# Nanobody edits against a DUF309 domain-containing protein

The binder covers a mostly helical surface of a DUF309 domain-containing protein from Pseudomonadota. Aromatic and aliphatic side chains form a hydrophobic patch there, accompanied by acidic residues and hydrogen-bonding partners. The binder is a 121-residue nanobody that engages this surface with all three complementarity-determining regions (CDRs) and part of its framework.

Target sequence, possibly one domain of the protein: MNHEFAWDELELLWNANNFGAVHDWLGERWNYQIQTRPAGHEDPDAQFLQGLAFAALAFYFTQNHNQDGAALLAEDGLARLARFLPVYRGLEVAPVLETLHTLRPLLEGLEHEADCPMQPFVFNKLAYQVIN

Starting binder: QVQLQESGGGLVQPGGSLRLSCAASGFDKTLVMDSWVRQAPGEGREWVSSISPITGRTWYADSVKGRFTIARDNVKNTLYLLMDSLKSDDTAVYYCAKARTLFGLDSYLYWGQGTQVTVSS

The predicted pose of the binder on its target:
Amino acid sequence: MNHEFAWDELELLWNANNFGAVHDWLGERWNYQIQTRPAGHEDPDAQFLQGLAFAALAFYFTQNHNQDGAALLAEDGLARLARFLPVYRGLEVAPVLETLHTLRPLLEGLEHEADCPMQPFVFNKLAYQVIN
Amino acid sequence: QVQLQESGGGLVQPGGSLRLSCAASGFDKTLVMDSWVRQAPGEGREWVSSISPITGRTWYADSVKGRFTIARDNVKNTLYLLMDSLKSDDTAVYYCAKARTLFGLDSYLYWGQGTQVTVSS
């Protein structure tokens, strides 16, 4: 099941902190699923991919000093991903939520984006189970 | 607040071409995805195409792949849909929409008022 999603491909992008490429990778899978699955946008797999994309964009905006964008997308990611705890399709969800939770109060404490001290922030690695 | 204005619709024969434009005014830096969505008479809204302003990556519904091209002009802050090889099934009101991400029609925060495309034999 997780080889169907190719989490190992996503891992390479995610662990390199290339969250723009992560978003694109997720969008391609989302596009395929909404067009081939009977539930379309409501398919649980599509909903999960959307949750991961919210997280990836929150991280991307953090890296690119867009505090407002990062905060809004972090909230969207937290809201969408919580229902997929603890593991969905072999992907461990808690590490993603932990990073979003850690990020949220840091962003809320800043008054200006120009003063955002995002350089020391560490994003959790993608963790997944091999299911055969 | 963001405002979107579509233009370029009209009446065209099958096999013809049109270029739709969507001019954006206002600014919301949380918006990262530009999309075209269409609605045929008596039907629900159907996603057509999206482009990422982050990477320039494009996505298309299977029904329009190879015939439609989405593009952005960053200087003019304008989104385009270049429509070739038009069919009667393409008849619809076309909307541009902006969202924080590609995913889910429920994530589109701003919509234009639409432009009518009619493909008549």

Numbering runs sequentially along each chain and follows no antibody scheme. All structures and outcomes here are computed predictions, and none has been measured. Each step edits the incumbent, the best design so far, and is compared with it.

## Step 1: Trp59 to Asn and Thr101 to Phe

With Trp59 to Asn in CDR2 and Thr101 to Phe in CDR3, the binder is predicted to underperform the incumbent. Originally, Trp59 rests against target Gly27 and Asn31, while Thr101 hydrogen-bonds to target His23 and touches Phe54. The variant cannot be placed reliably, so its contacts are unknown. Losing a broad ring or exchanging a small hydroxyl side chain for a bulky one could each be responsible. Neither edit is kept.

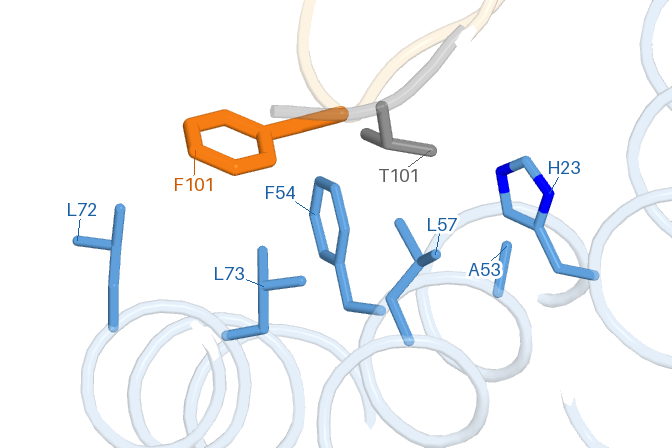
Binder Thr101 to Phe near target His23, Phe54 and Leu57, with the old side chain gray, the new one orange and target residues blue. Here and below, any dashes link polar atoms that lie close in one sampled model; the description keeps to bonds found in a majority of the models.

## Step 2: Val32 to Ile and Ser107 to Lys

In the variant with Val32 to Ile in CDR1 and Ser107 to Lys in CDR3, the modelled interaction is roughly preserved. The longer Ile32 keeps target Phe61 and also reaches Leu57. Ser107 grazes target Gln50, whereas Lys107 brings a positive charge near target Arg80. Binder Phe103 also loses its backbone hydrogen bond to target Gln50. Gains and losses may cancel, and the incumbent stays.

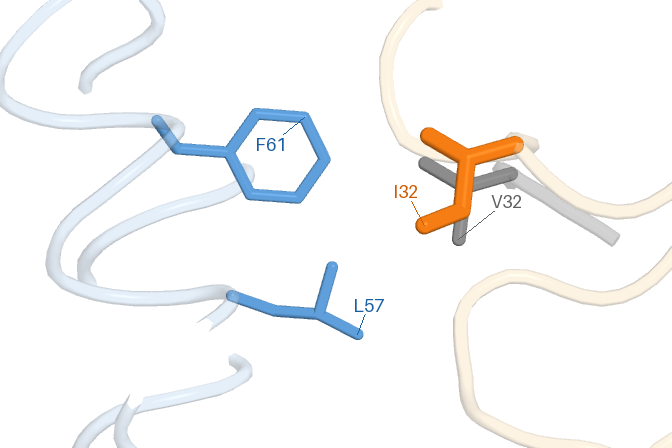
Binder Val32 to Ile beside target Leu57 and Phe61.

## Step 3: Lys29 to Leu and Thr101 to Ser

For the variant with Lys29 to Leu in CDR1 and Thr101 to Ser, predicted affinity declines. Lys29 contacts target Asn66 and forms salt bridges with Asp68 and Glu113, which leucine cannot make. Serine retains the hydroxyl of Thr101 but lacks a methyl group that may help it meet target Phe54. No dependable bound structure emerges to separate these explanations, and both edits are dropped.

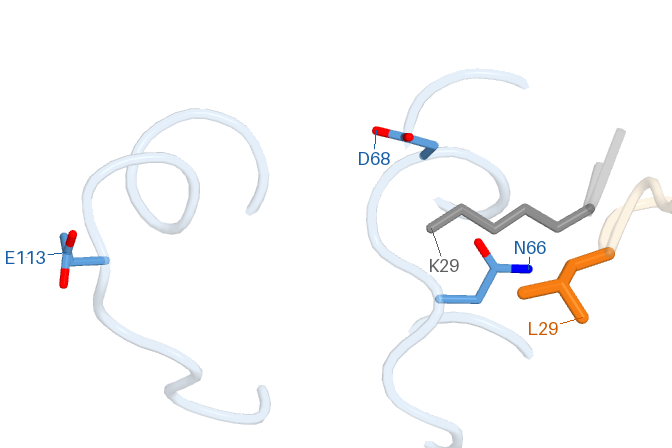
Binder Lys29 to Leu with target Asn66, Asp68 and Glu113.

## Step 4: Arg57 to Lys and Phe103 to Ser

In terms of predicted binding, Arg57 to Lys in CDR2 with Phe103 to Ser in CDR3 is an improvement over the incumbent. Lys57 stays against target Asp24 but lacks the arginine's salt bridge to Glu28. Phe103 sits among target Leu26, Gly27, Trp30, Gln50 and Ala53, while Ser103 only skims the surface.

Its neighbours compensate: binder Leu102 gains target Ala53 and a backbone hydrogen bond to Gln50, and binder Thr101 reaches target Leu57. The smaller residue may let CDR3 settle better, although neither edit is tested alone here. Both carry forward.

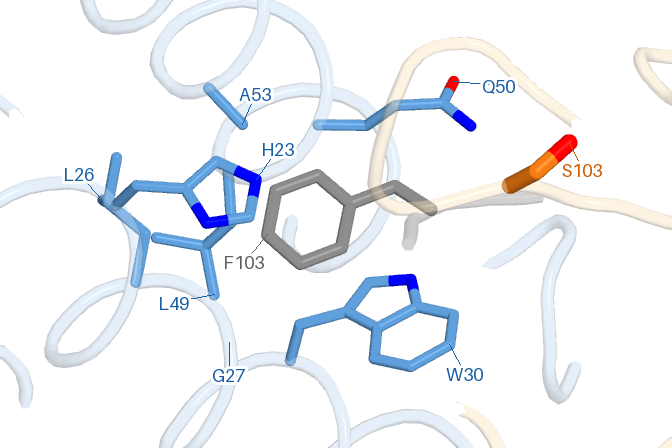
Binder Phe103 to Ser with target Leu26, Trp30, Gln50 and Ala53.

## Step 5: Thr101 to Gln and Gly104 to Thr

Introducing Thr101 to Gln and Gly104 to Thr into CDR3 leaves predicted affinity about the same. Gln101 keeps target Phe54 and trades the hydrogen bond to His23 for one to Asp76. Thr104 leans on target His41, which glycine only brushes. Exchanging one polar partner for another seems to bring little, and the incumbent stays.

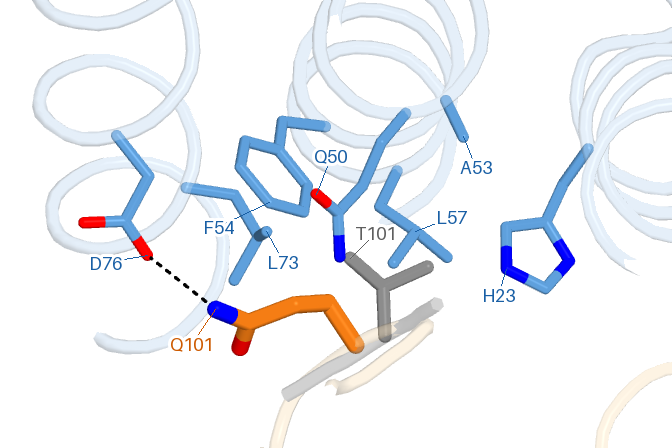
Binder Thr101 to Gln with target His23, Phe54 and Asp76.

## Step 6: Leu102 to Phe and Ser103 to Phe

With Leu102 to Phe and Ser103 to Phe in CDR3, the binder is expected to bind less well than the incumbent. Phe102 adds contact with target His23 but loses the leucine's backbone hydrogen bond to Gln50. Phe103 lies against target Trp30 and Asn31, while contacts with target Gln35 and Leu57 are lost elsewhere. Adjacent rings may be too bulky to seat well together. The pair is discarded.

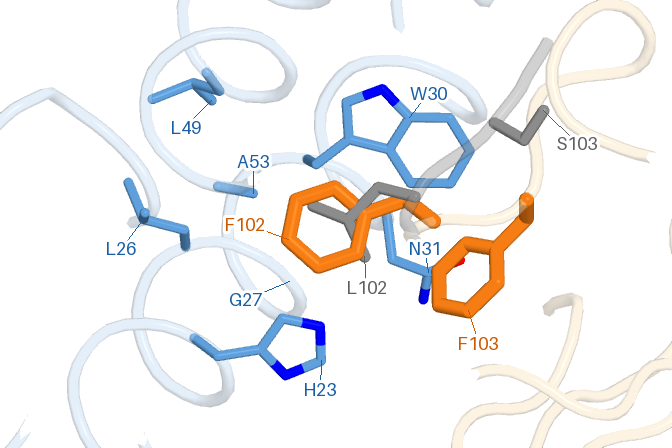
Binder Leu102 to Phe and Ser103 to Phe with target His23, Trp30 and Asn31.

## Step 7: Leu102 to Phe and Leu105 to Pro

In the variant with Leu102 to Phe and Leu105 to Pro, both in CDR3, the computed interaction is strengthened. Phe102 keeps the leucine's contacts, including the backbone bond to target Gln50, and extends to His23 and Leu49. Leu105 has no consistent partner, and Pro105 only grazes target His41.

The ring may fill the hydrophobic patch more fully while proline restrains the loop, but their contributions are not isolated. Both edits carry forward, even though binder Lys29 loses its salt bridge to target Asp68.

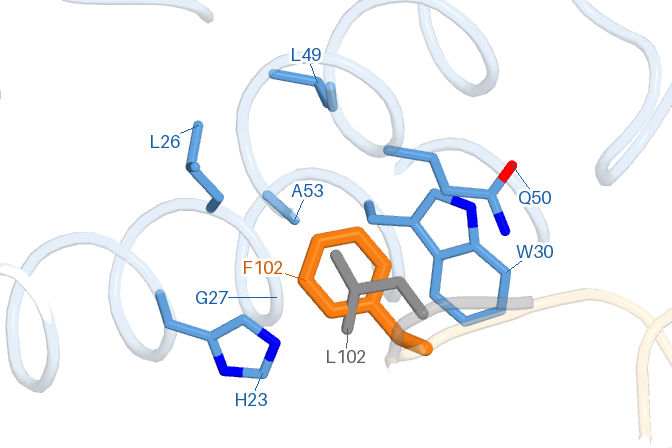
Binder Leu102 to Phe among target His23, Trp30, Leu49 and Gln50.

## Step 8: Ser103 to Phe

For the Ser103 to Phe variant, predicted affinity falls. The ring presses against target Trp30, which serine only brushes, but binder Phe102 loses target Leu49. Binder Trp59 and Arg100 also lose contact with target Glu28 and Leu73, respectively. This single edit suggests that bulk at 103 disturbs better contacts elsewhere. Ser103 stays.

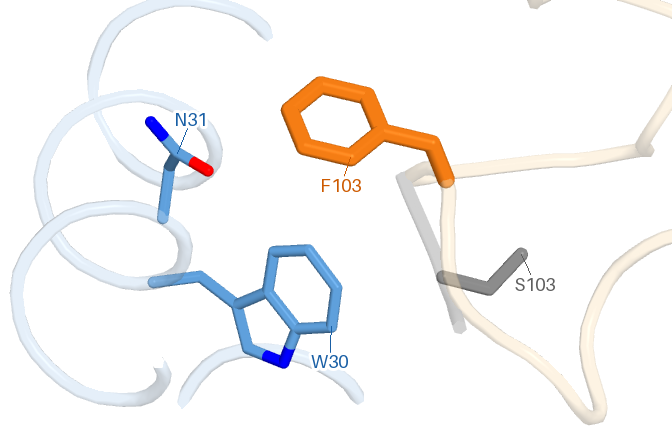
Binder Ser103 to Phe near target Trp30 and Asn31, with the old binder superimposed on the new pose.

## Step 9: Thr55 to Leu

In terms of modelled binding, Thr55 to Leu in CDR2 is a gain over the incumbent. Thr55 hydrogen-bonds to target Asp24. Leucine gives up that bond but still touches Asp24 and also reaches target Ala21. The added nonpolar contact plausibly outweighs a hydrogen bond that water could replace. Leu55 carries forward.

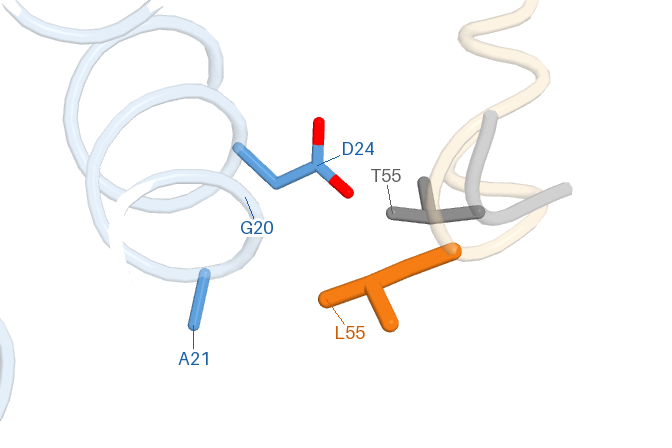
Binder Thr55 to Leu with target Gly20, Ala21 and Asp24.

## Step 10: Ser52 to Thr and Phe102 to Met

Introducing Ser52 to Thr in CDR2 and Phe102 to Met sharply lowers predicted affinity. Thr52 loses the serine's hydrogen bond to target Asp24, perhaps because its extra methyl misorients the hydroxyl. Flexible Met102 keeps the backbone bond to target Gln50 but no longer reaches Leu49. Binder Leu55 also loses target Ala21, and binder Asp106 approaches the like-charged target Glu42. Either edit could be responsible, and neither is kept.

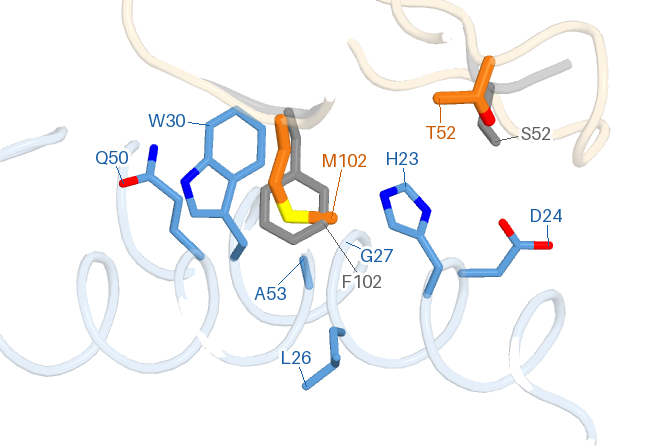
Binder Ser52 to Thr and Phe102 to Met with target Asp24, Trp30 and Gln50.

## Step 11: Lys29 to Ser and Ser103 to Phe

With Lys29 to Ser and Ser103 to Phe in place, the binder is predicted to fall short of the incumbent. Ser29 still hydrogen-bonds to target Asn66 but gives up the salt bridge to Glu113. Phe103 again meets target Trp30. Step 8 makes the ring a likely contributor, and the incumbent stays.

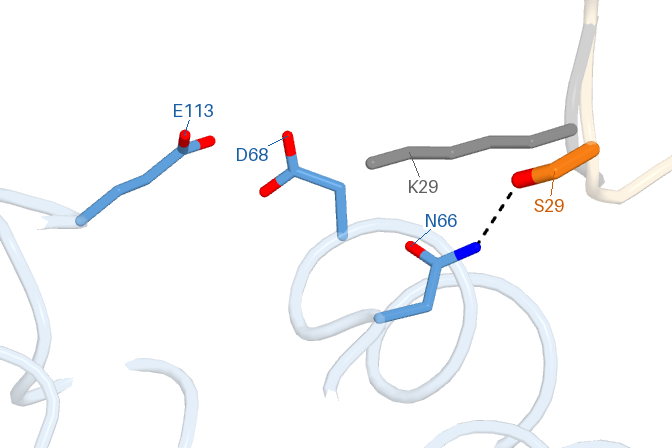
Binder Lys29 to Ser with target Asn66, Asp68 and Glu113.

## Step 12: Pro53 to Thr and Ser103 to Phe

In the variant with Pro53 to Thr in CDR2 and Ser103 to Phe, the computed interaction is greatly weakened. Neither residue at 53 contacts the target consistently. Phe103 now lies against target Gln50 and Phe54. Binder Met33 and Ile54 gain target His23, while binder Leu55 loses target Asp24. These changes suggest shifted loops but do not explain the size of the loss. The pair is dropped.

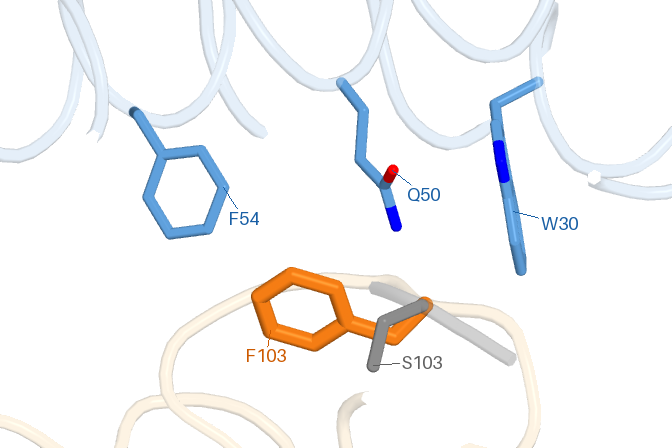
Binder Ser103 to Phe with target Trp30, Gln50 and Phe54.

## Step 13: Val32 to Ile and Lys57 to Arg

For the variant with Val32 to Ile and Lys57 to Arg, expected affinity declines. Ile32 adds no partners, since valine already touches target Leu57 and Phe61. Arg57 restores the salt bridge to target Glu28, but binder Lys29 loses its bonds to target Asn66 and Glu113, and binder Asp106 nears target Glu42. These costs may outweigh the new charge pair. Neither edit is kept.

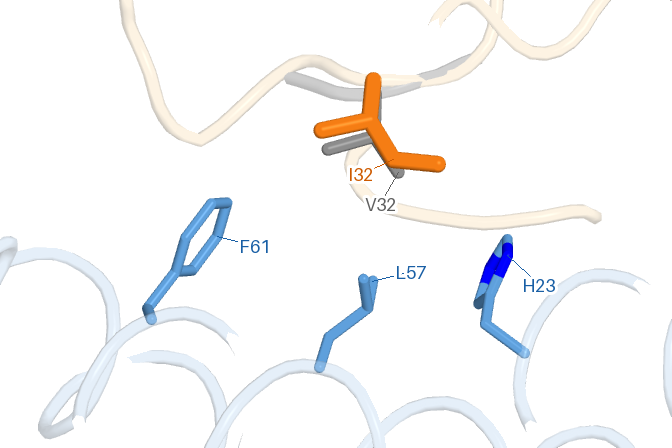
Binder Val32 to Ile with target His23, Leu57 and Phe61.

## Step 14: Lys29 to Ser and Pro53 to Thr

In terms of predicted binding, Lys29 to Ser with Pro53 to Thr improves on the incumbent. Ser29 hydrogen-bonds to target Asn66 and forgoes Glu113, while binder Thr30 moves from target Leu72 to Leu73. Thr53 has no regular partner, yet binder Met33 and Ile54 gain target His23, as in step 12. Replacing proline may therefore act through loop shape.

Both edits carry forward. Their success together suggests that Phe103 is the main liability in steps 11 and 12.

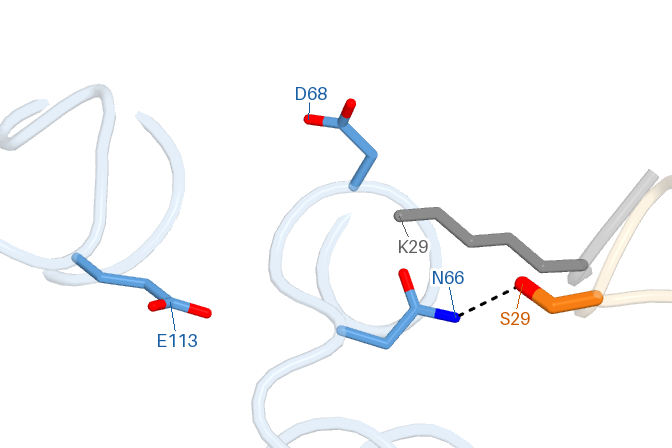
Binder Lys29 to Ser near target Asn66, Asp68 and Glu113.

## Step 15: Trp59 to Leu and Phe102 to His

Introducing Trp59 to Leu and Phe102 to His greatly lowers predicted affinity. In the incumbent, Trp59 spans target Asp24, Gly27, Glu28 and Asn31 and hydrogen-bonds to Glu28, while Phe102 covers the hydrophobic patch. Leucine lacks the indole's breadth and donor group, and histidine is more polar than phenylalanine. With no trustworthy placement for the variant, both explanations remain inferences. The incumbent stays.

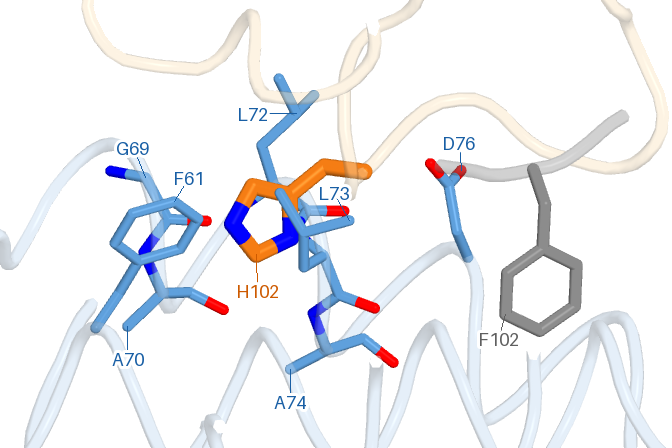
Binder Phe102 to His, with the variant superimposed on the earlier design's pose and target Phe61, Leu72, Leu73 and Asp76 drawn.

## The resulting design

The best design comes from step 14. It carries Lys29 to Ser, Pro53 to Thr, Thr55 to Leu, Arg57 to Lys, Leu102 to Phe, Phe103 to Ser and Leu105 to Pro. Its interface is confidently modelled, and it is predicted to bind far better than the starting binder.

Final sequence: QVQLQESGGGLVQPGGSLRLSCAASGFDSTLVMDSWVRQAPGEGREWVSSISTILGKTWYADSVKGRFTIARDNVKNTLYLLMDSLKSDDTAVYYCAKARTFSGPDSYLYWGQGTQVTVSS

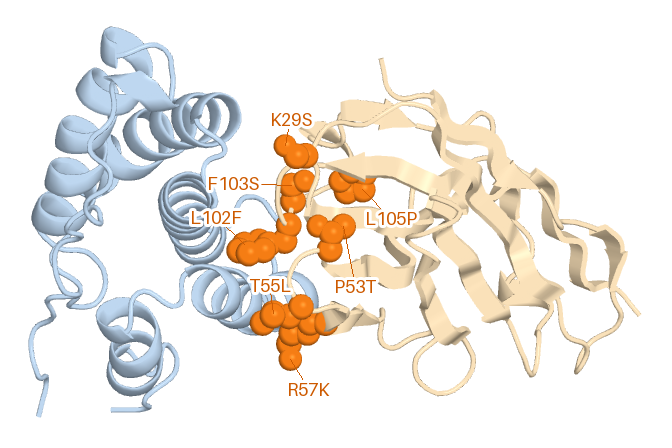
The final complex, with the target pale blue, the binder pale orange and side chains that differ from the start as orange spheres.

## What this target wants from a binder

In CDR3, the predictions favor phenylalanine at 102, seated among target Leu26, Trp30, Leu49 and Ala53 with its backbone bonded to Gln50. They pair it with a small serine at 103, proline at 105 and a hydrogen-bonding side chain at 101. Binder Arg100 supplies a salt bridge to target Asp76.

In CDR2, they favor nonpolar Leu55 against target Ala21 and a broad Trp59 over target Gly27. Binder Ser52 hydrogen-bonds to target Asp24, and binder Lys57 pairs with target Glu28 in the final model. In CDR1, Val32 covers target Leu57, and a small polar residue at 29 suffices for target Asn66 when combined with binder Thr53.

The clearest thing to avoid is a second phenylalanine at binder position 103. Variants that shrink Trp59 or replace Phe102 with methionine or histidine are also predicted to bind worse, though each carries a second edit. An added contact or salt bridge is best judged by what it displaces elsewhere.